A binder to this site on the C-terminal domain of human glutathione S-transferase P has to cover exposed leucine, valine and proline side chains while satisfying the acidic residues and tyrosine hydroxyls among them. Burying the former is generally favorable, whereas burying the latter without partners is costly.

Target sequence: DQQEAALVDMVNDGVEDLRCKYISLIYTNYEAGKDDYVKALPGQLKPFETLLSQNQGGKTFIVGDQISFADYNLLDLLLIHEVLAPGCLDAFPLLSAYVGRLSARPKLKAFLASPEYVNLPI

Starting antibody Fv: VH: QVQLVQSGAEVKKPGASVKVSCKAFGYTFTYYNIHWVRQAPGQGLEWVGWIYPKYGLTNYAQKFQGRVTMTRDTSISTAYMELSRLRSDDTAVYYCARTAPGPPILIPLDYWGQGTMVTVSS VL: DIQMTQSPSSVSASVGDRVTIACRASQSIGKFLNWYQQRPGKAPQLLIYAASKLQSGVPSRFSGSGSGTDFTLTINSLQPEDFATYYCQQGVGGIVTFGGGTKLEIK

Predicted structure:
Amino acid sequence: DQQEAALVDMVNDGVEDLRCKYISLIYTNYEAGKDDYVKALPGQLKPFETLLSQNQGGKTFIVGDQISFADYNLLDLLLIHEVLAPGCLDAFPLLSAYVGRLSARPKLKAFLASPEYVNLPI
Amino acid sequence: QVQLVQSGAEVKKPGASVKVSCKAFGYTFTYYNIHWVRQAPGQGLEWVGWIYPKYGLTNYAQKFQGRVTMTRDTSISTAYMELSRLRSDDTAVYYCARTAPGPPILIPLDYWGQGTMVTVSS
Amino acid sequence: DIQMTQSPSSVSASVGDRVTIACRASQSIGKFLNWYQQRPGKAPQLLIYAASKLQSGVPSRFSGSGSGTDFTLTINSLQPEDFATYYCQQGVGGIVTFGGGTKLEIK
């Protein structure tokens, strides 16, 4: 519905905000900036944990009761950050469970193995 | 200190399967991808795939898709690679290796197992 | 997949020599290239990461340079333990490819 579509757009915008900071770190300032980036990362992740907690206790999806584009975008963001900073989701039980749950889905698992996903610039 | 210890050498006939293990010591097993790399006698290094132990996510080189399965048992910090429908040109030393922390695009393999010789002969 | 081409495939050199090994990627990989050393009968060891950064414990006679598609590994003042095979490697998109290797032999 229109309200859920607006929330999906807001989540995507928030994902893209953090993704832009990540890209900037990786391509322009990694060695000098990585410690500060990782130190700030919990504050950047907490809004997503909060959003999950506000949608059916974080047991389904980021918005509503059906998977949407926002879930694909957020999942990708979380996976690349776990590689960058191992254990970064340990303080966020809802995000950690969310990643595990979504990564086990057959169609999403196929997407994560697909050329579209593995060719993302990050 | 970080160490990867692999199972012993195997001799198999064509058409059989082999399962090689890689036990991790000295670090948090679930935090880092495990890569499998093989080397045929007198040849270079060939990537087989990776597994992310926390979620069991895998990515296989296209050459091995459909014949390789990578799994893990997090309770004993062990990764596994199973290769089926073996052919004589699968004869190689199979290595497991860990990804160092850092940008996912880089994938430096900072610690390697000792290798497992798999011989496929009639 | 991104192809990695190493040259030369082998080189003969003496202790004390300076050796340069080249690696070319089929498309730009930025600085996201790693170098490995493999001594006979041993597993590969990470030598250089991110094109130019020395892994802990690697002697300063090793250096790496390059970005984009063209990369170089240089060994100054070769030692007996440096006679080995060297591989470059990239992992863009989560798909790893290695160069074909350069065997460094004692003259």

All structures and binding effects were computed, not measured. Numbering is sequential along each chain; binder residues carry VH or VL, and unprefixed residues belong to the target.

At the start, VH Pro103 and VH Pro104 in CDR-H3 lay across Tyr22, Ile26, Tyr30, Ile80 and Val83. CDR-H1 covered Pro86, CDR-H2 met Leu79 and Glu82, and VL reached Ile26, Tyr27 and Glu31.

Against the target, VH G102M made for a far worse predicted binder than the starting design. This CDR-H3 glycine had grazed Tyr30, Val83 and Leu84. With methionine, the antibody could not be placed reliably, so crowding by the long side chain was only a plausible explanation.

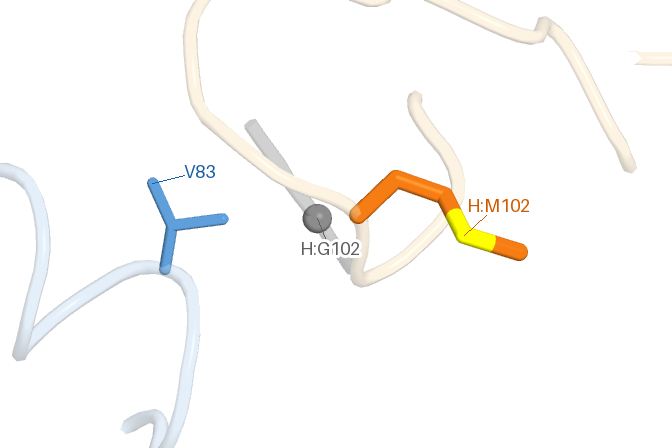
VH G102M near Val83, with the old binder superimposed on the new pose (old side chain gray, new side chain orange, target residues blue). Each close-up shows one of several predicted models, with close polar atoms joined by dashes; the discussion ignores those that don't recur across predictions.

As a result of VH I105L, predicted affinity was neither gained nor lost. In CDR-H3, isoleucine had brushed Ile26 and Tyr27, whereas leucine rested against Tyr27 and Ile122, and VH Gly102 gained a backbone hydrogen bond with Leu84. These contacts brought no clear benefit, and isoleucine stayed.

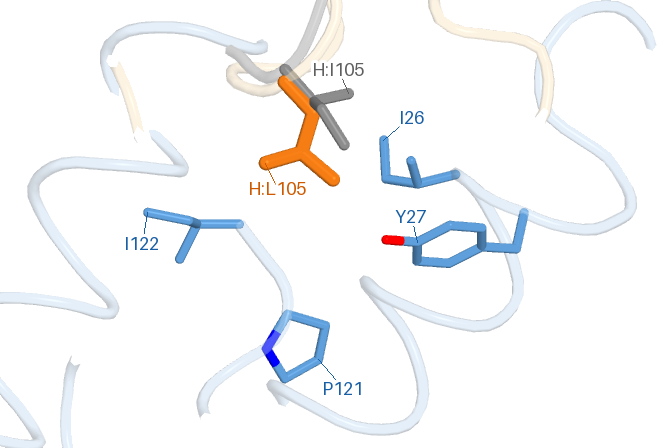
VH I105L with Ile26, Tyr27 and Ile122.

The VH Y52R candidate was predicted to bind far more tightly than the running best. In CDR-H2, tyrosine had made only glancing contact with Glu82. Arginine lay against Leu79 and hydrogen-bonded to its backbone, suggesting that a flexible stem with a hydrogen-donating tip suited this mixed surface better than a rigid ring. The substitution was carried forward.

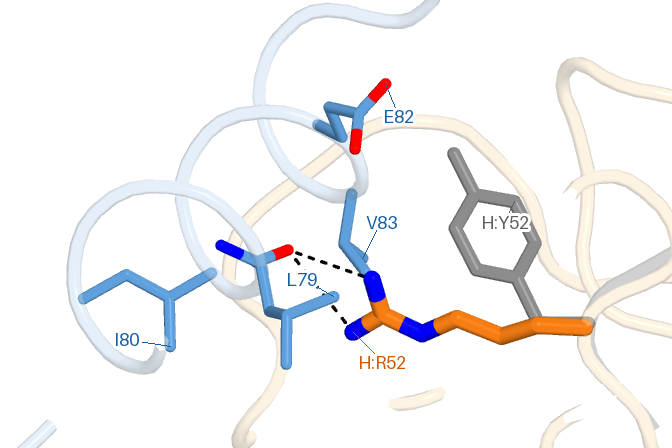
VH Y52R with Leu79, Ile80, Glu82 and Val83.

Here is what VL G30Y did to this binder: it sharply lowered predicted affinity. The CDR-L1 glycine had no persistent contact, while tyrosine leaned on Tyr27 and hydrogen-bonded to its backbone. VH Thr58 also gained hydrogen bonds to Lys109, but VH Arg52 let go of Leu79 and VH Pro104 left Tyr22. The added ring may have shifted the antibody away from more valuable interactions, and it was discarded.

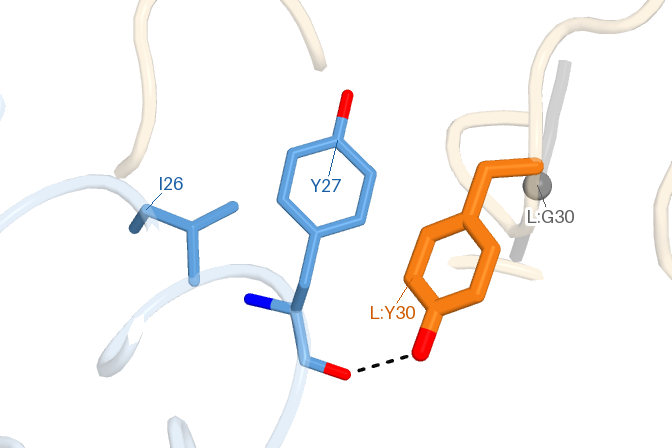
VL G30Y with Ile26 and Tyr27.

Modelling placed VH P104V about level with the running best. Valine preserved proline's packing against Ile80 and Val83 and met Tyr22 through a backbone hydrogen bond instead, plausibly because it has the amide hydrogen that proline lacks. Meanwhile, VH Arg52 exchanged its Leu79 contacts for a salt bridge with Glu82. Gains and losses may have cancelled, and proline remained.

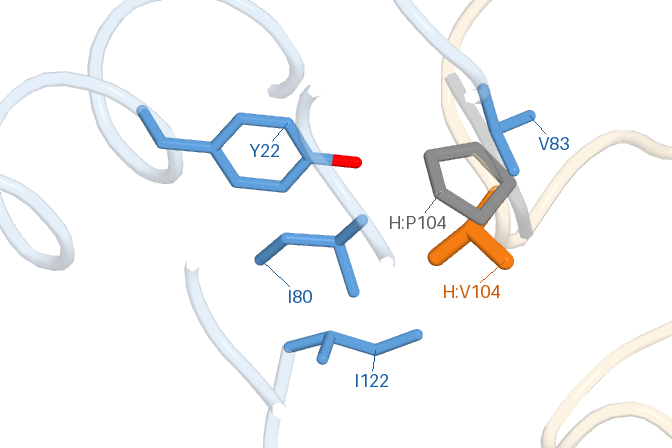
VH P104V with Tyr22, Ile80 and Val83.

With VH Y32H and VH P101N together, predicted binding went down steeply. Both original residues had pressed against Pro86; asparagine still did, but histidine had no lasting contact. VH Gly102 also lost its backbone hydrogen bond with Val83, and VH Pro104 its packing with Tyr22. The more polar pair may have unsettled CDR-H3, though neither substitution could be blamed alone. Both were dropped.

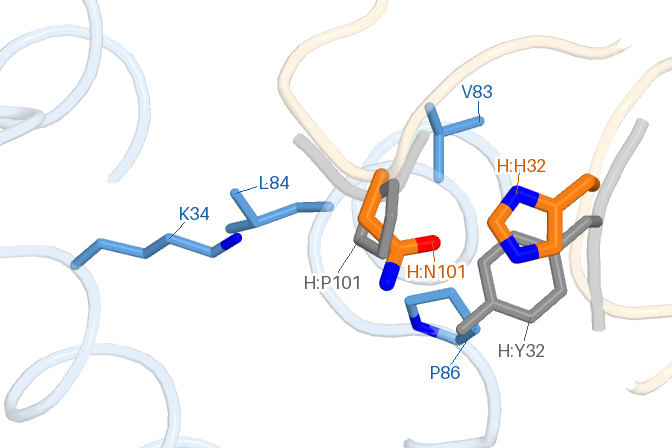
VH Y32H and VH P101N with Val83, Leu84 and Pro86.

VH A100N made for an essentially unchanged binder in the predictions. Neither side chain engaged the target steadily from this CDR-H3 position, which probably explained the tolerance. A hydrogen bond appeared elsewhere, between VH Gln65 and Lys109, but the running best stood.

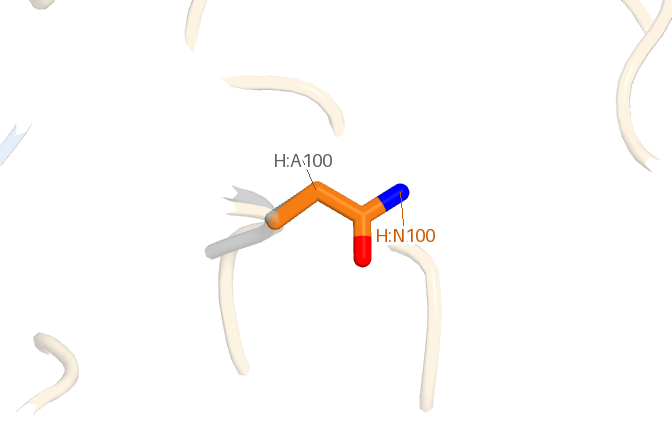
VH A100N, with no target residue near enough to show.

As a result of VH Y31N, computed affinity fell. The CDR-H1 tyrosine had covered Pro86 and Gly87 and hydrogen-bonded to Asp90; the shorter asparagine reached only Pro86. VH Arg52 and VH Leu57 also stopped packing against Leu79, although the arginine gained a salt bridge with Glu82. The cost could therefore have arisen outside CDR-H1. Tyrosine was retained.

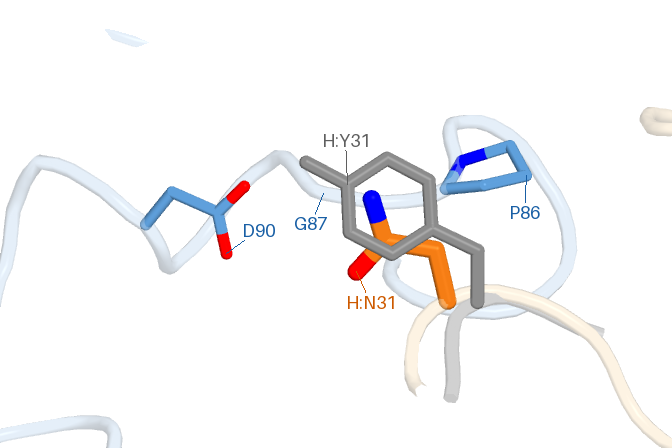
VH Y31N with Pro86, Gly87 and Asp90.

The VH T99Q candidate was expected to bind more tightly than the running best. Threonine, at the base of CDR-H3, had no regular target contact, and the longer glutamine only just reached Val83. So light a touch did not explain the gain. The substitution joined VH Y52R in the running best.

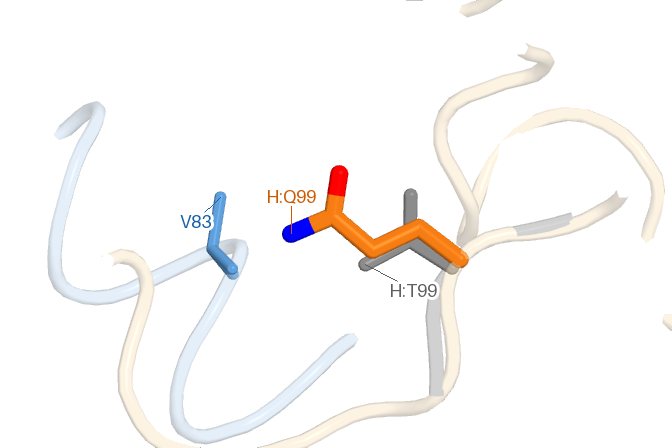
VH T99Q with Val83.

Together, VH Y32F and VH P104Y kept predicted affinity about the same. Phenylalanine covered Pro86 as tyrosine had, suggesting that this contact needed no hydroxyl. The new CDR-H3 tyrosine, like valine before it, retained Ile80 and Val83 and hydrogen-bonded to Tyr22 through its backbone. At Ile26, packing by VL Phe32 gave way to a hydrogen bond from VL Lys31. Neither substitution was kept.

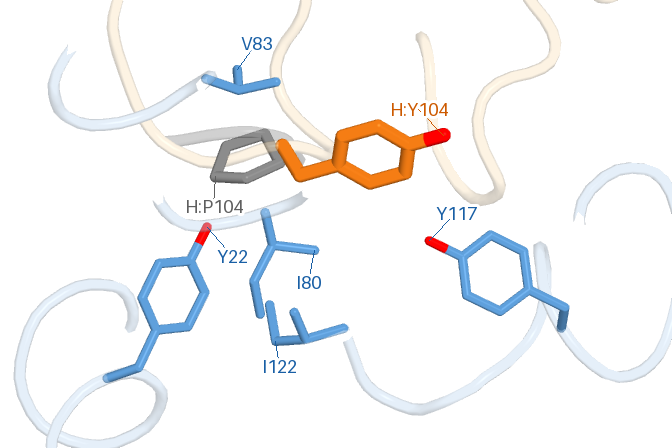
VH P104Y with Tyr22, Ile80 and Val83.

The calculations put VH G102A roughly level with the running best. Glycine's backbone hydrogen bond with Val83 gave way to faint contacts with Tyr30, Val83 and Leu84, while VH Pro103 settled against Leu84. A methyl group apparently fitted where methionine had not, but offered no advantage, so glycine stayed.

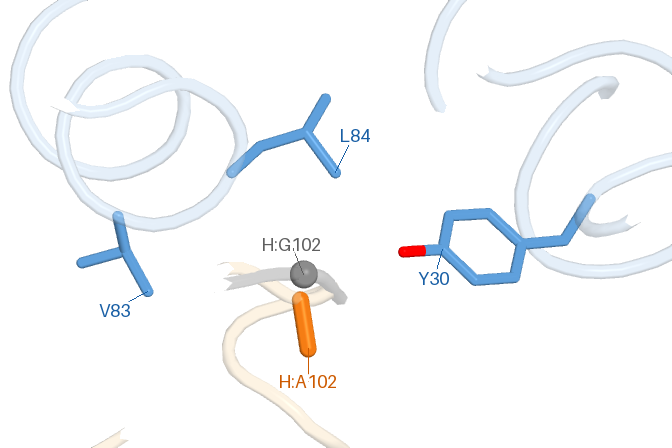
VH G102A with Tyr30, Val83 and Leu84.

With VH Y31S, predicted binding stayed put. Serine held Pro86 but gave up Gly87 and Asp90, just as asparagine had, so those losses alone could not explain the earlier decline. This time the Leu79 packing survived, and new hydrogen bonds, from VH Gly102 to Leu84 and VL Tyr49 to Glu31, may have compensated. Serine was not adopted.

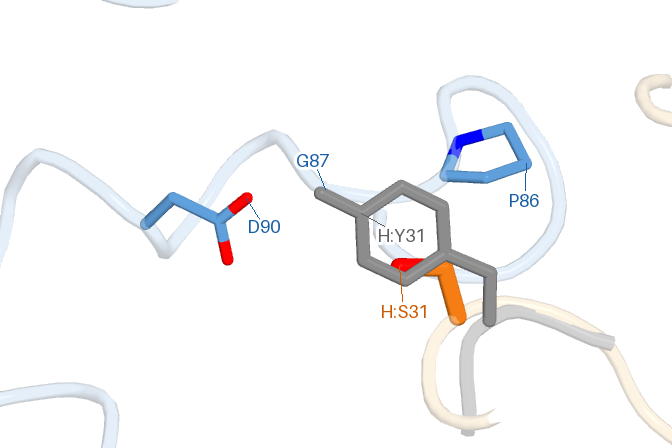
VH Y31S with Pro86, Gly87 and Asp90.

VH Y31R with VL G94V made for a binder of similar predicted strength. Arginine covered Pro86 and Gly87 and replaced the hydrogen bond to Asp90 with a salt bridge, apparently filling both of tyrosine's roles. In CDR-L3, neither glycine nor valine engaged the target consistently. The pair was set aside.

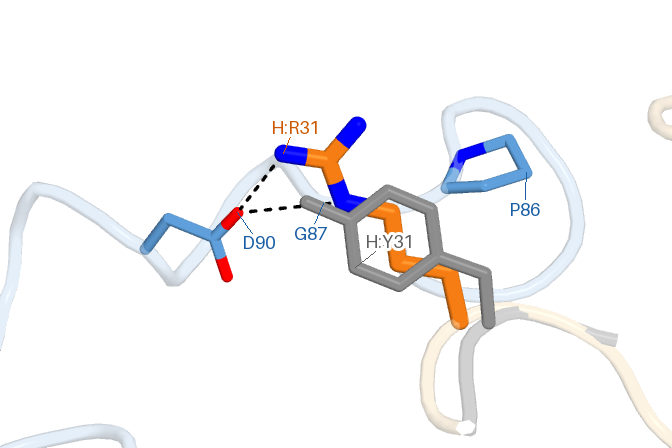
VH Y31R with Pro86, Gly87 and Asp90.

As a result of VH I105Q and VL G93H, a little predicted affinity was gained. Glutamine replaced isoleucine's packing against Tyr27 with hydrogen bonds to Tyr22 and Tyr27, an amide being a natural partner for tyrosine hydroxyls. Histidine gave CDR-L3 a contact with Val118 that glycine had lacked. Either could have supplied the benefit, and both were carried forward.

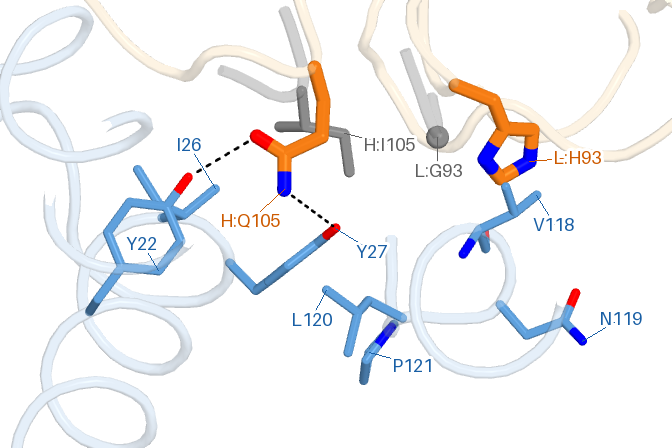
VH I105Q and VL G93H with Tyr22, Tyr27 and Val118.

The candidate bearing VH R52F and VH L57H was predicted to bind less tightly than the running best. Phenylalanine forfeited arginine's contacts with Leu79 and merely skimmed Glu82. Histidine maintained leucine's packing against Leu79 and added packing and a hydrogen bond at Ser103. Phenylalanine's resemblance to the original tyrosine made the missing arginine the likelier cause, although the pair did not isolate it. Both were rejected.

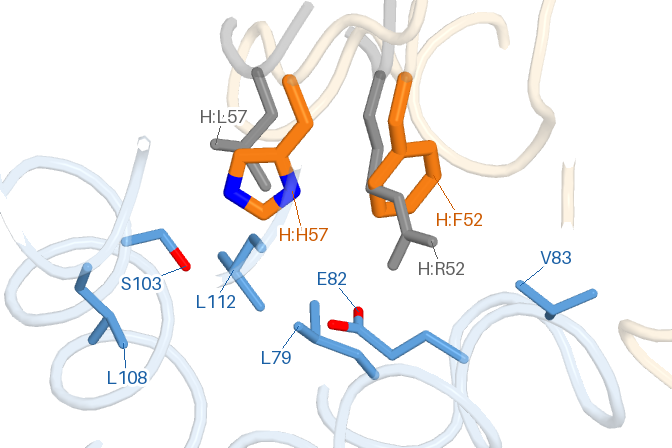
VH R52F and VH L57H with Leu79, Glu82 and Ser103.

What VH T58Q did was leave computed affinity about unchanged. The CDR-H2 threonine had no stable contact, and glutamine only brushed Lys109 and Ala113. Elsewhere, VH Arg52 paired with Glu82 and VH Asn59 met Val118, while VH Gln105 lost its bond to Tyr27. The exchange appeared even, and threonine remained.

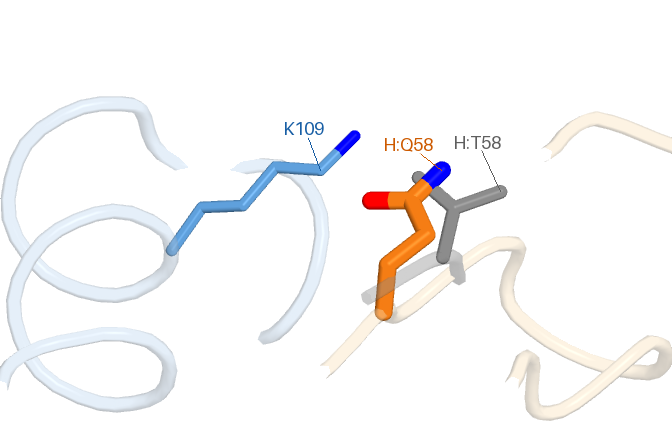
VH T58Q with Lys109.

Prediction placed VH Y31N with VH G102D about level with the running best. Asparagine again kept Pro86 while losing Gly87 and Asp90. Aspartate traded glycine's backbone bond with Val83 for a hydrogen bond to Tyr30 and a salt bridge with Lys34, while VH Pro104 left Tyr22 and VH Gln105 lost its bond to Tyr27. The acid may have offset asparagine's cost, but it was never tried alone, and the running best had changed since that cost was seen. Neither was kept.

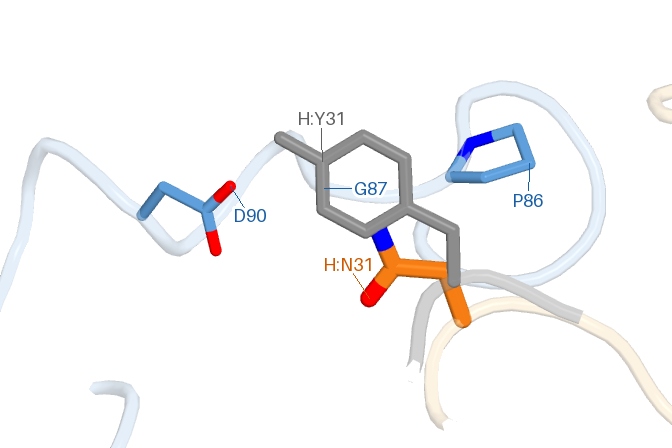
VH Y31N with Pro86, Gly87 and Asp90.

The best design overall carried VH Y52R, VH T99Q, VH I105Q and VL G93H. It was predicted to bind far better than the start, with a confidently modelled interface.

Final design: VH: QVQLVQSGAEVKKPGASVKVSCKAFGYTFTYYNIHWVRQAPGQGLEWVGWIRPKYGLTNYAQKFQGRVTMTRDTSISTAYMELSRLRSDDTAVYYCARQAPGPPQLIPLDYWGQGTMVTVSS VL: DIQMTQSPSSVSASVGDRVTIACRASQSIGKFLNWYQQRPGKAPQLLIYAASKLQSGVPSRFSGSGSGTDFTLTINSLQPEDFATYYCQQGVHGIVTFGGGTKLEIK

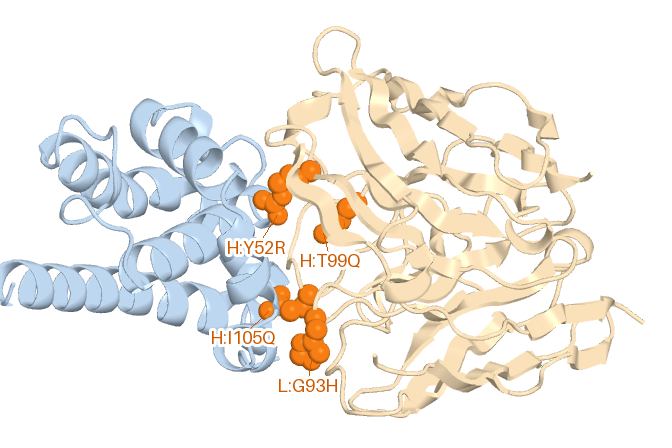
The final complex, with the target pale blue, the binder pale orange and the side chains that differ from the start as orange spheres.

The predictions favored a binder that combined nonpolar packing with well-placed polar groups. The clearest preference was for VH Arg52, whose long, hydrogen-donating side chain engaged Leu79 where aromatic rings did not, alongside VH Lys54 and VH Tyr55 at Glu82. VH Gln99 helped for unclear reasons, and the combination of VH Gln105 at Tyr22 and Tyr27 with VL His93 at Val118 added a little.

Packing rested on VH Pro103 and VL Phe32 around Ile26, and on VH position 104 over Ile80 and Val83, where proline, valine and tyrosine all served. Pro86 was well covered by tyrosine or phenylalanine at VH position 32 together with VH Pro101, while VH position 31 accepted tyrosine, serine or arginine. VH position 102 suited glycine or alanine and, in one pairing, a short acid with polar partners. The predictions argued against methionine there, tyrosine at VL position 30, VH Y31N alone, and VH Y32H combined with VH P101N. New contacts were worth judging only alongside those lost across the rest of the interface.